# Substitutions in a nanobody directed at a Mycolicibacterium SprT-like protein

The site on this SprT-like domain-containing protein from Mycolicibacterium mixes hydrophobic helical surface with acidic side chains. A binder has to cover the nonpolar area without stripping nearby charges of their polar partners.

Target sequence: MDPIEFAPFAQELIDEFLPGRGWRFRYDVEPERGGCCRYRDRTITMSRWLVTMWTDEAILDLLLHEIAHAIGREQHLVPPGSAAHGIEWRLLARSIGSRGQRWHYYPGLSDRWPGSEYRW

Starting nanobody (VHH) sequence: QVQLQESGGGLVQAGGSLRLSCAASGTIFSIKRSGWYRQAPGKERELVASITSSGFKIYADSVKGRFTISRDNAKNTVYLQMNSLKPEDTAVYYCAVAIRIGEDGLFFPFYWGQGTQVTVSS

Computed backbone of the complex, before any changes:
């Protein structure tokens, strides 16, 4: 998908799940990390290169993956001390339409390293 | 209490068309992002199409140009128009609707339909 078209869609989706909380979508230029959920400044980032390289469904899955982290934090649905991609997160992610997988193997920047993780 | 009723599935020949409907009923303040997913035997459930509250649409690459998602907010209903159907489209199709029950709340999980079978014969 065109990065210019995806950014407003991503922000609309964030606003649907996290209304009035100040969460923002931004691109980053990370060559290895697909996406990140930063709690401190309430920012979800995705590699702008992946938006041009991956399928629309893979990009949506990654965005929902990061949104699930934000929801888990805002609604206290992931207990303190739990693994970031543990069962509580996975059930939440699946409930909003993500596959709920810990890492994504997709063609592109990380296709040489099976099992690459996306950090938050 | 929220219920989703899917309809419009069935048996169709390759090249044919079907229109799936998913009507949400019960205590509903508003409907948010909605989508259609499908699951073939022995495979994981996969996204087919998604639509936002404002009408922004995303499709799986395998259905682009053949399927159209739409919604009718007045009827709390989501549609999937499926044209040029292929045998590989055979699956159980599930609607998923993020539903706001009350005026407050920050989290709108998907409510899932029970599924409707679509079978495309050659």
């Amino acid at each position: 998908m065109d990065p210019i078209e995806f950014a407003p869609f991503a922000q609309e989706l964030i606003d649907e799940f996290l209304p009035g909380r100040g969460w923002r979508f931004r691109y980053d230029v990370e060559p290895e990390r697909g996406g990140c959920c930063r709690y401190r400044d309430r920012t979800i980032t995705m590699s702008r290169w992946l938006v041009t390289m991956w399928t629309d469904e893979a990009i949506l899955d990654l965005l929902l993956h990061e949104i699930a982290h934000a929801i888990g934090r805002e609604q206290h649905l992931v207990p303190p001390g739990s693994a970031a991609h543990g069962i509580e997160w996975r059930l939440l992610a699946r409930s909003i339409g993500s596959r709920g997988q810990r890492w994504h193997y997709y063609p592109g920047l990380s296709d040489r390293w099976p099992g690459s993780e996306y950090r938050w | 209490q929220v219920q989703l009723q899917e309809s419009g599935g069935g048996l169709v020949q390759a090249g044919g068309s079907l229109r799936l409907s998913c009507a949400a009923s019960g205590t509903i303040f508003s409907i948010k992002r909605s989508g259609w997913y499908r699951q073939a035997p022995g495979k994981e459930r996969e996204l087919v199409a998604s639509i936002t509250s404002s009408g922004f649409k995303i499709y799986a690459d395998s259905v682009k140009g053949r399927f159209t998602i739409s919604r009718d907010n007045a009827k709390n209903t989501v549609y999937l128009q499926m044209n040029s159907l292929k045998p590989e489209d055979t699956a159980v199709y599930y609607c998923a609707v993020a539903i706001r029950i009350g005026e407050d709340g920050l989290f709108f999980p998907f409510y899932w339909g029970q599924g409707t079978q679509v079978t495309v014969s050659s």

All structures are computed, and each change in binding reflects a prediction model's assessment of the interface, not a measurement. Residues are numbered sequentially along each chain, without an antibody numbering scheme. Each step modifies the baseline, the best design so far, and is compared with it.

## Step 1: F110Y

F110Y is expected to weaken binding. The nanobody's Phe110, in CDR3, rests against target Ser95, Ile96 and Gly97 and shares a main-chain hydrogen bond with Ser95. The variant has no reliable pose, so the contacts cannot explain the cost of adding a hydroxyl. The starting design remains the baseline.

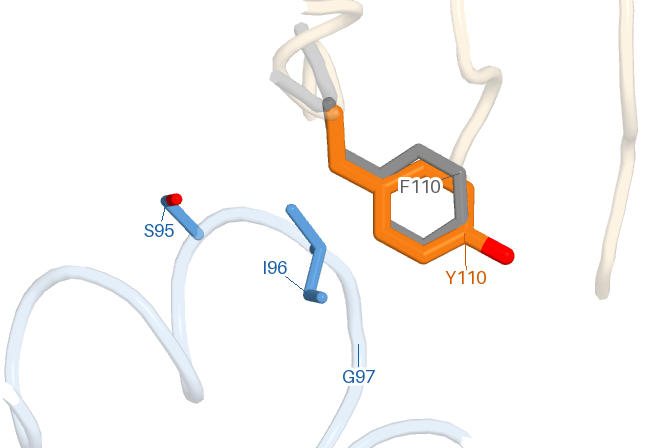
F110Y beside target Ser95, Ile96 and Gly97, with the old side chain gray, the new one orange and target residues blue. The close-ups each come from a single predicted structure, whose polar contacts are dashed; only those that persist from model to model count as bonds in the text.

## Step 2: L106D

Predicted affinity for the L106D variant goes down. Leu106 in CDR3 lies against target Arg21 and Gln75. Aspartate could in principle pair with the arginine, but it offers less nonpolar surface and is costly to desolvate. No dependable pose emerges to test that explanation, and leucine stays.

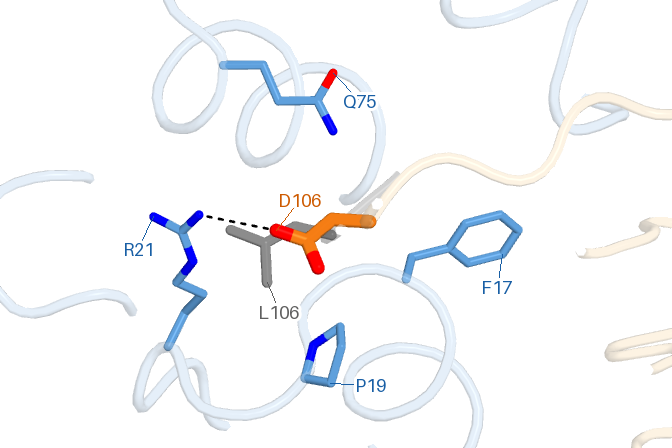
L106D with target Phe17, Pro19, Arg21 and Gln75.

## Step 3: F56S/P109G/F110Y

The model estimates that F56S/P109G/F110Y greatly boosts binding. In CDR2, Ser56 keeps the contact that phenylalanine made with target Phe9 and adds a hydrogen bond to Glu12. In CDR3, Gly109 only grazes the target, as proline did, and Tyr110 preserves the contacts of Phe110.

The pose shifts, bringing nanobody Lys32 onto target Phe17 and Arg33 onto Leu60, while hydrogen bonds to the target backbone at Ile96 and Gly97 disappear. A polar partner for Glu12 and a more flexible CDR3 may both help, but neither is isolated. All three substitutions enter the baseline.

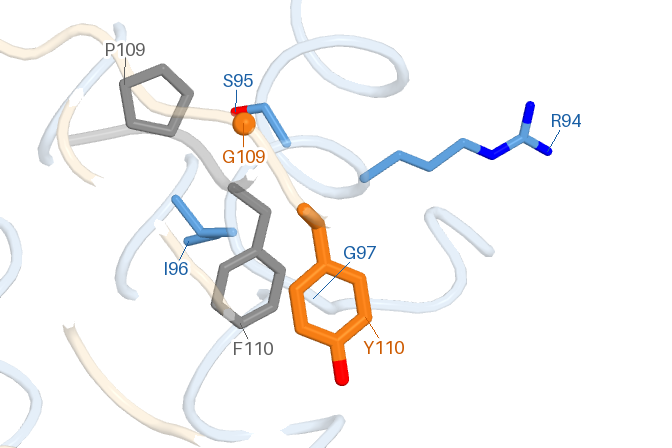
F110Y and P109G with target Arg94, Ser95, Ile96 and Gly97.

## Step 4: T52N/S53P/I58F

T52N/S53P/I58F is predicted to weaken binding sharply. In the baseline CDR2, Thr52 hydrogen-bonds to target Glu12, Ser53 bonds to Glu16, and Ile58 contacts Met1, Phe9 and Leu60. Proline removes a backbone NH and phenylalanine adds bulk, either of which could disrupt the fit. The variant cannot be placed with confidence and is set aside.

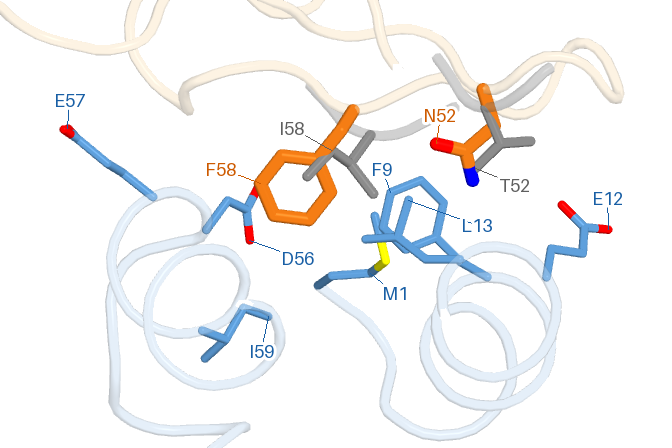
I58F and T52N near target Met1, Phe9, Glu12 and Leu13.

## Step 5: R33L

Predicted affinity for the R33L variant rises. Arg33 in CDR1 contacts target Leu13 and Leu60, and its backbone bonds to Glu16. Leucine gives up that bond but reaches Phe9 and Leu64 as well as both original leucines. This hydrophobic patch probably suits an uncharged aliphatic side chain better than a guanidinium group. Framework Arg45 also gains a salt bridge to target Glu57. R33L is carried forward.

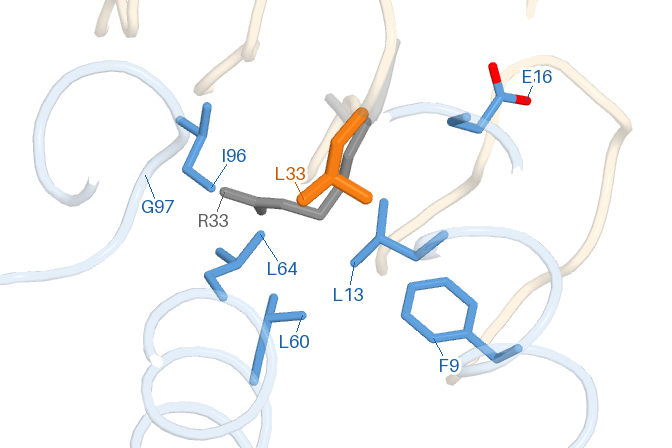
R33L among target Phe9, Leu13, Leu60 and Leu64.

## Step 6: Y110F

The model estimates that Y110F leaves binding about the same. Phenylalanine keeps the main-chain bond to target Ser95 and the packing along Ser95 to Gly97. The hydroxyl appears dispensable here, which suggests that the gain in step 3 owes more to the other substitutions. Tyr110 is retained.

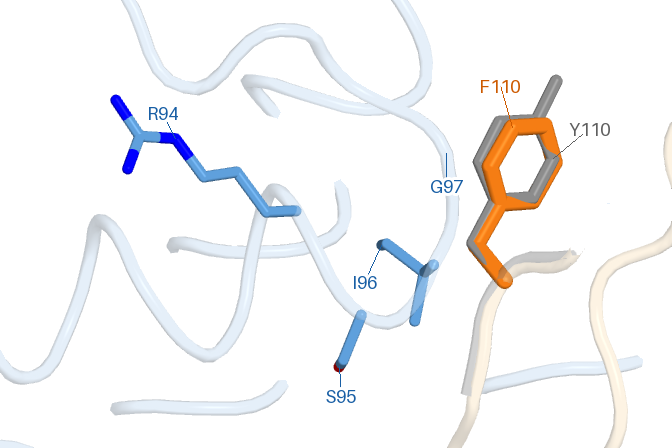
Y110F beside target Arg94, Ser95, Ile96 and Gly97.

## Step 7: I58L/G109S/Y110N

I58L/G109S/Y110N is expected to have little effect on binding. Leu58 keeps the contacts with target Met1 and Phe9 and adds Phe6. Ser109 loses the main-chain bond that Gly109 makes to target Ser95 in this baseline, while Asn110 keeps its own but leaves Ile96. An aromatic ring at 110 thus seems optional in this combination, although gains and losses may cancel. The baseline stands.

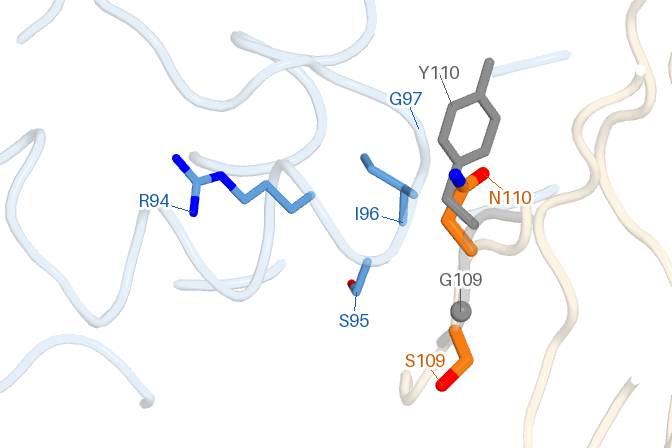
Y110N and G109S with target Arg94, Ser95, Ile96 and Gly97.

## Step 8: I58S

Predicted affinity for the I58S variant falls steeply. Isoleucine spans target Met1 and Phe9, whereas serine reaches only Phe9. Nanobody Thr52 and Ser56 also lose their hydrogen bonds to Glu12. Together with the tolerance of leucine in step 7, this suggests that aliphatic bulk at 58 holds CDR2 against the helix. Ile58 stays.

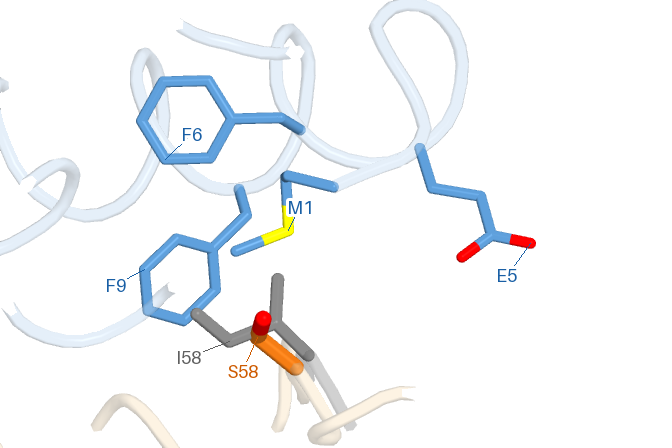
I58S near target Met1, Glu5, Phe6 and Phe9.

## Step 9: L33V/S50D/Y110W

The model estimates that L33V/S50D/Y110W greatly diminishes binding. The nanobody adopts a different pose. Val33 leaves the hydrophobic patch for target Arg94 and Ser95, Asp50 forms a salt bridge with Arg94, and Trp110 moves to Leu77, Glu88 and Leu91. A shorter side chain at 33 and a charge where Ser50 met target Phe9 could each disfavor the earlier pose, as could the larger ring. None is kept.

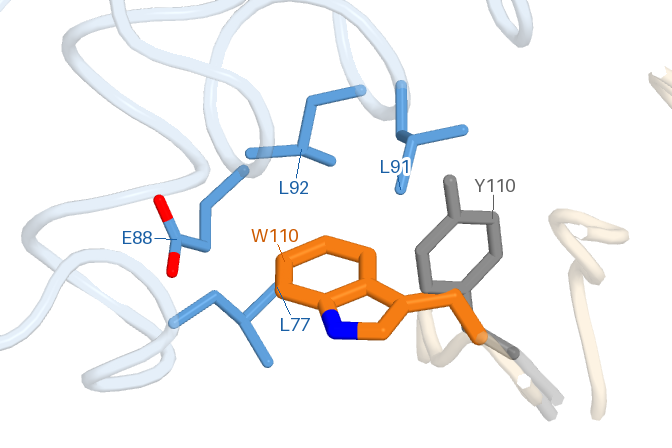
Y110W with target Leu77, Glu88, Leu91 and Leu92, the baseline nanobody superposed on the variant.

## Step 10: I51L/S56D/G105W

I51L/S56D/G105W is predicted to weaken binding severely. Ile51 scarcely meets the target, but Ser56 hydrogen-bonds to Glu12, and the Gly105 backbone bonds to Gln75. Aspartate at 56 would put like charges together, and tryptophan could crowd CDR3. With no credible pose, both explanations remain tentative. The baseline is unchanged.

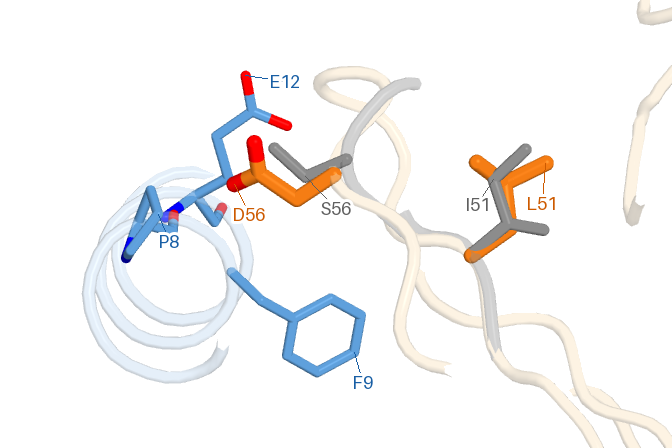
S56D and I51L near target Pro8, Phe9 and Glu12, the variant superposed on the baseline.

## Step 11: L33K

Predicted affinity for the L33K variant drops. Lysine still contacts target Leu13, Leu60 and Leu64, exchanges Phe9 for Phe17, and bonds to Glu16 through its backbone. It forms no salt bridge, so, like arginine, it probably pays for bringing a charge into a nonpolar patch. Leu33 is retained.

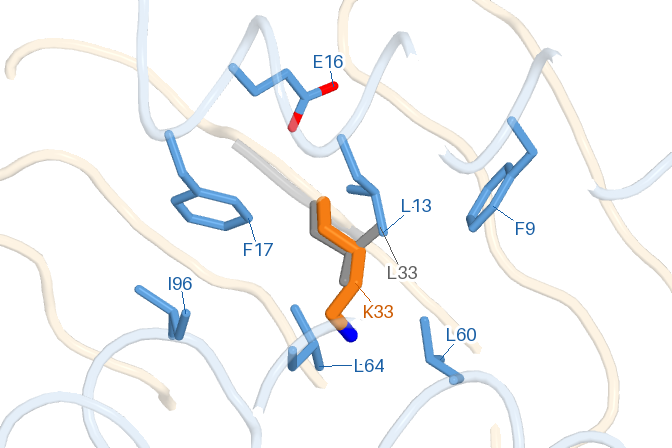
L33K among target Phe9, Leu13, Glu16, Phe17, Leu60 and Leu64.

## Step 12: S53G

The model estimates that S53G improves binding. Ser53 bonds to target Glu16 through both its side chain and its backbone. Glycine keeps only the backbone bond, and neighboring Ser54 gains contact with Glu12. The contacts do not fully explain the gain, though glycine may let the CDR2 turn settle more easily against the helix. S53G joins the baseline.

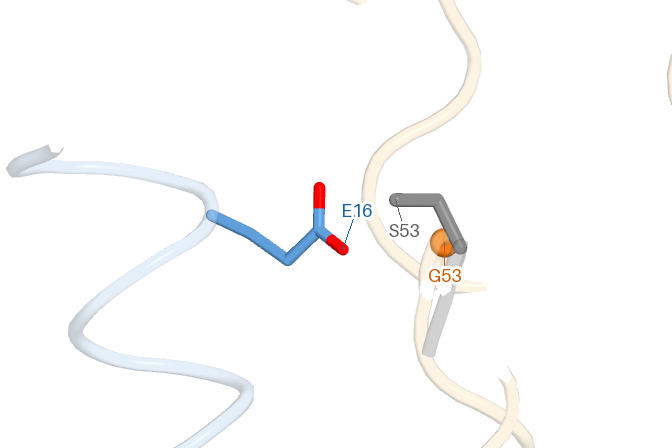
S53G beside target Glu16.

## Step 13: G109S

G109S is expected to leave binding essentially unchanged. As in step 7, position 109 loses its main-chain bond to target Ser95. Small changes elsewhere may compensate: nanobody Leu47 gains contact with target Leu60 as Leu33 loses it. The bond appears nonessential, and Gly109 stays.

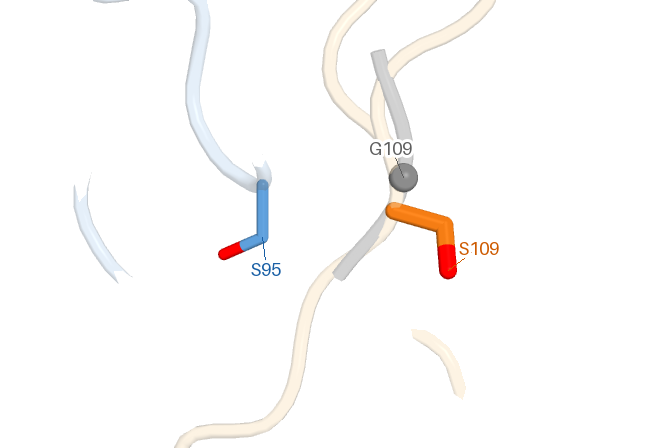
G109S beside target Ser95.

## Step 14: S50A

Predicted affinity for the S50A variant stays about level. Serine and alanine at this CDR2 position both contact target Phe9, so a small side chain seems sufficient with or without a hydroxyl. Ser50 is retained.

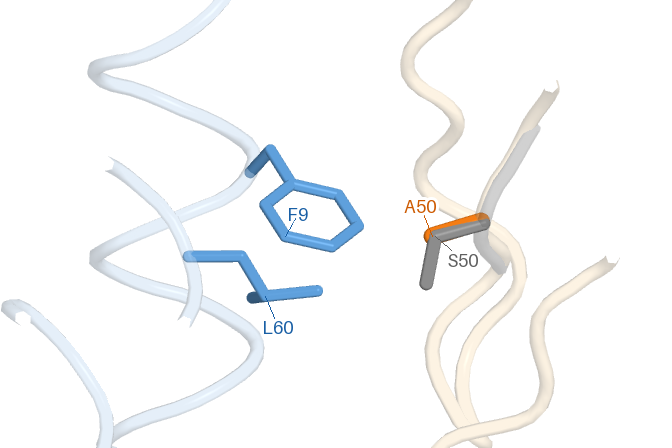
S50A with target Phe9 and Leu60.

## Step 15: K32R/G53E/Y110V

The model estimates that K32R/G53E/Y110V strongly diminishes binding. In the baseline, Lys32 forms a salt bridge with target Glu16, Gly53 bonds to the same residue, and Tyr110 covers Ser95 to Gly97. Repulsion between the new Glu53 and target Glu16 is a plausible cause, but the pose is too uncertain to separate the three changes. All are dropped.

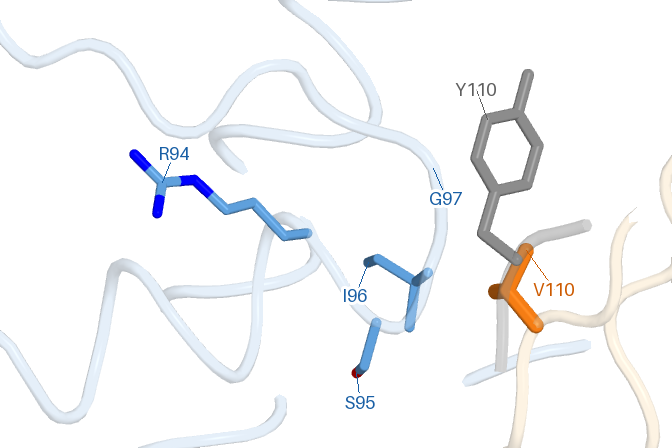
Y110V with target Arg94, Ser95, Ile96 and Gly97.

## Step 16: K32Y/T52L/Y59R

K32Y/T52L/Y59R is expected to weaken binding substantially. Tyr32 still contacts target Glu16 and Phe17 but loses lysine's salt bridge and hydrogen bond. Leu52 keeps threonine's packing on Phe9, Leu13 and Glu12 without bonding to the glutamate. Position 59 stays peripheral.

Nanobody Ser54 switches its hydrogen bonding from Glu16 to Glu12, and Arg100 pairs with Glu16. These replacements apparently fail to make up for the original polar network. The baseline holds.

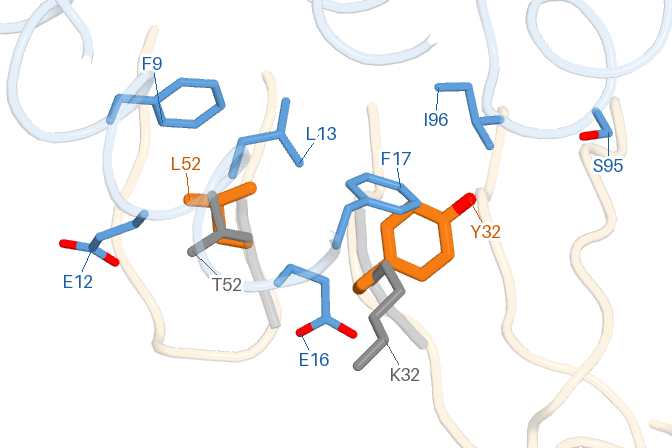
T52L and K32Y near target Phe9, Glu12, Leu13, Glu16 and Phe17.

## Step 17: S54R

Predicted affinity for the S54R variant is about the same. Arginine at this CDR2 position replaces serine's side-chain hydrogen bond to target Glu16 with a salt bridge and adds a bond to the Asp15 backbone. The cost of desolvating and ordering a long side chain may offset these gains. Ser54 stays.

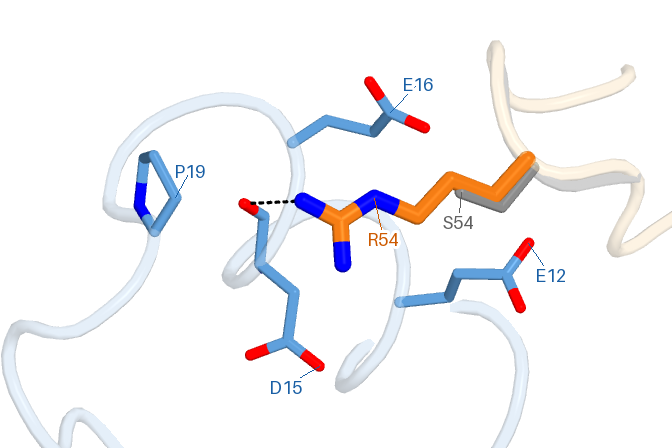
S54R with target Glu12, Asp15, Glu16 and Pro19.

## The resulting design

The best design is R33L/S53G/F56S/P109G/F110Y. Its predicted binding is far stronger than that of the starting nanobody, and its interface is modelled with confidence.

Final sequence: QVQLQESGGGLVQAGGSLRLSCAASGTIFSIKLSGWYRQAPGKERELVASITGSGSKIYADSVKGRFTISRDNAKNTVYLQMNSLKPEDTAVYYCAVAIRIGEDGLFFGYYWGQGTQVTVSS

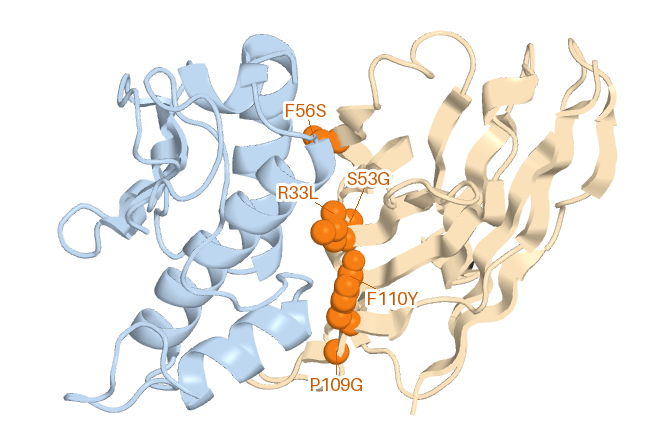
The final complex, with the target pale blue, the nanobody pale orange and side chains that differ from the start as orange spheres.

## What this target wants from a binder

The predictions favor aliphatic side chains at two nanobody positions: leucine at 33, facing target Leu13, Leu60 and Leu64, and isoleucine or possibly leucine at 58, facing Met1 and Phe9. A positive charge at 33 or serine at 58 lowers predicted affinity. Position 50, also against Phe9, accepts serine or alanine.

Target Glu12 and Glu16 appear to need hydrogen-bond donors, supplied by Lys32, Thr52, Ser54 (or arginine), Ser56 and the CDR2 backbone, with glycine preferred to serine at 53. Acidic residues at 50, 53 or 56, and replacements that remove the donors at 32 and 52, are best avoided, although that evidence comes only from combined substitutions.

In CDR3, the predictions favor leucine over aspartate at 106, and the design retains Phe108 against target Phe17 and Ile96 and a main-chain bond from 110 to Ser95. In the later backgrounds, glycine or serine serves at 109, and tyrosine or phenylalanine at 110.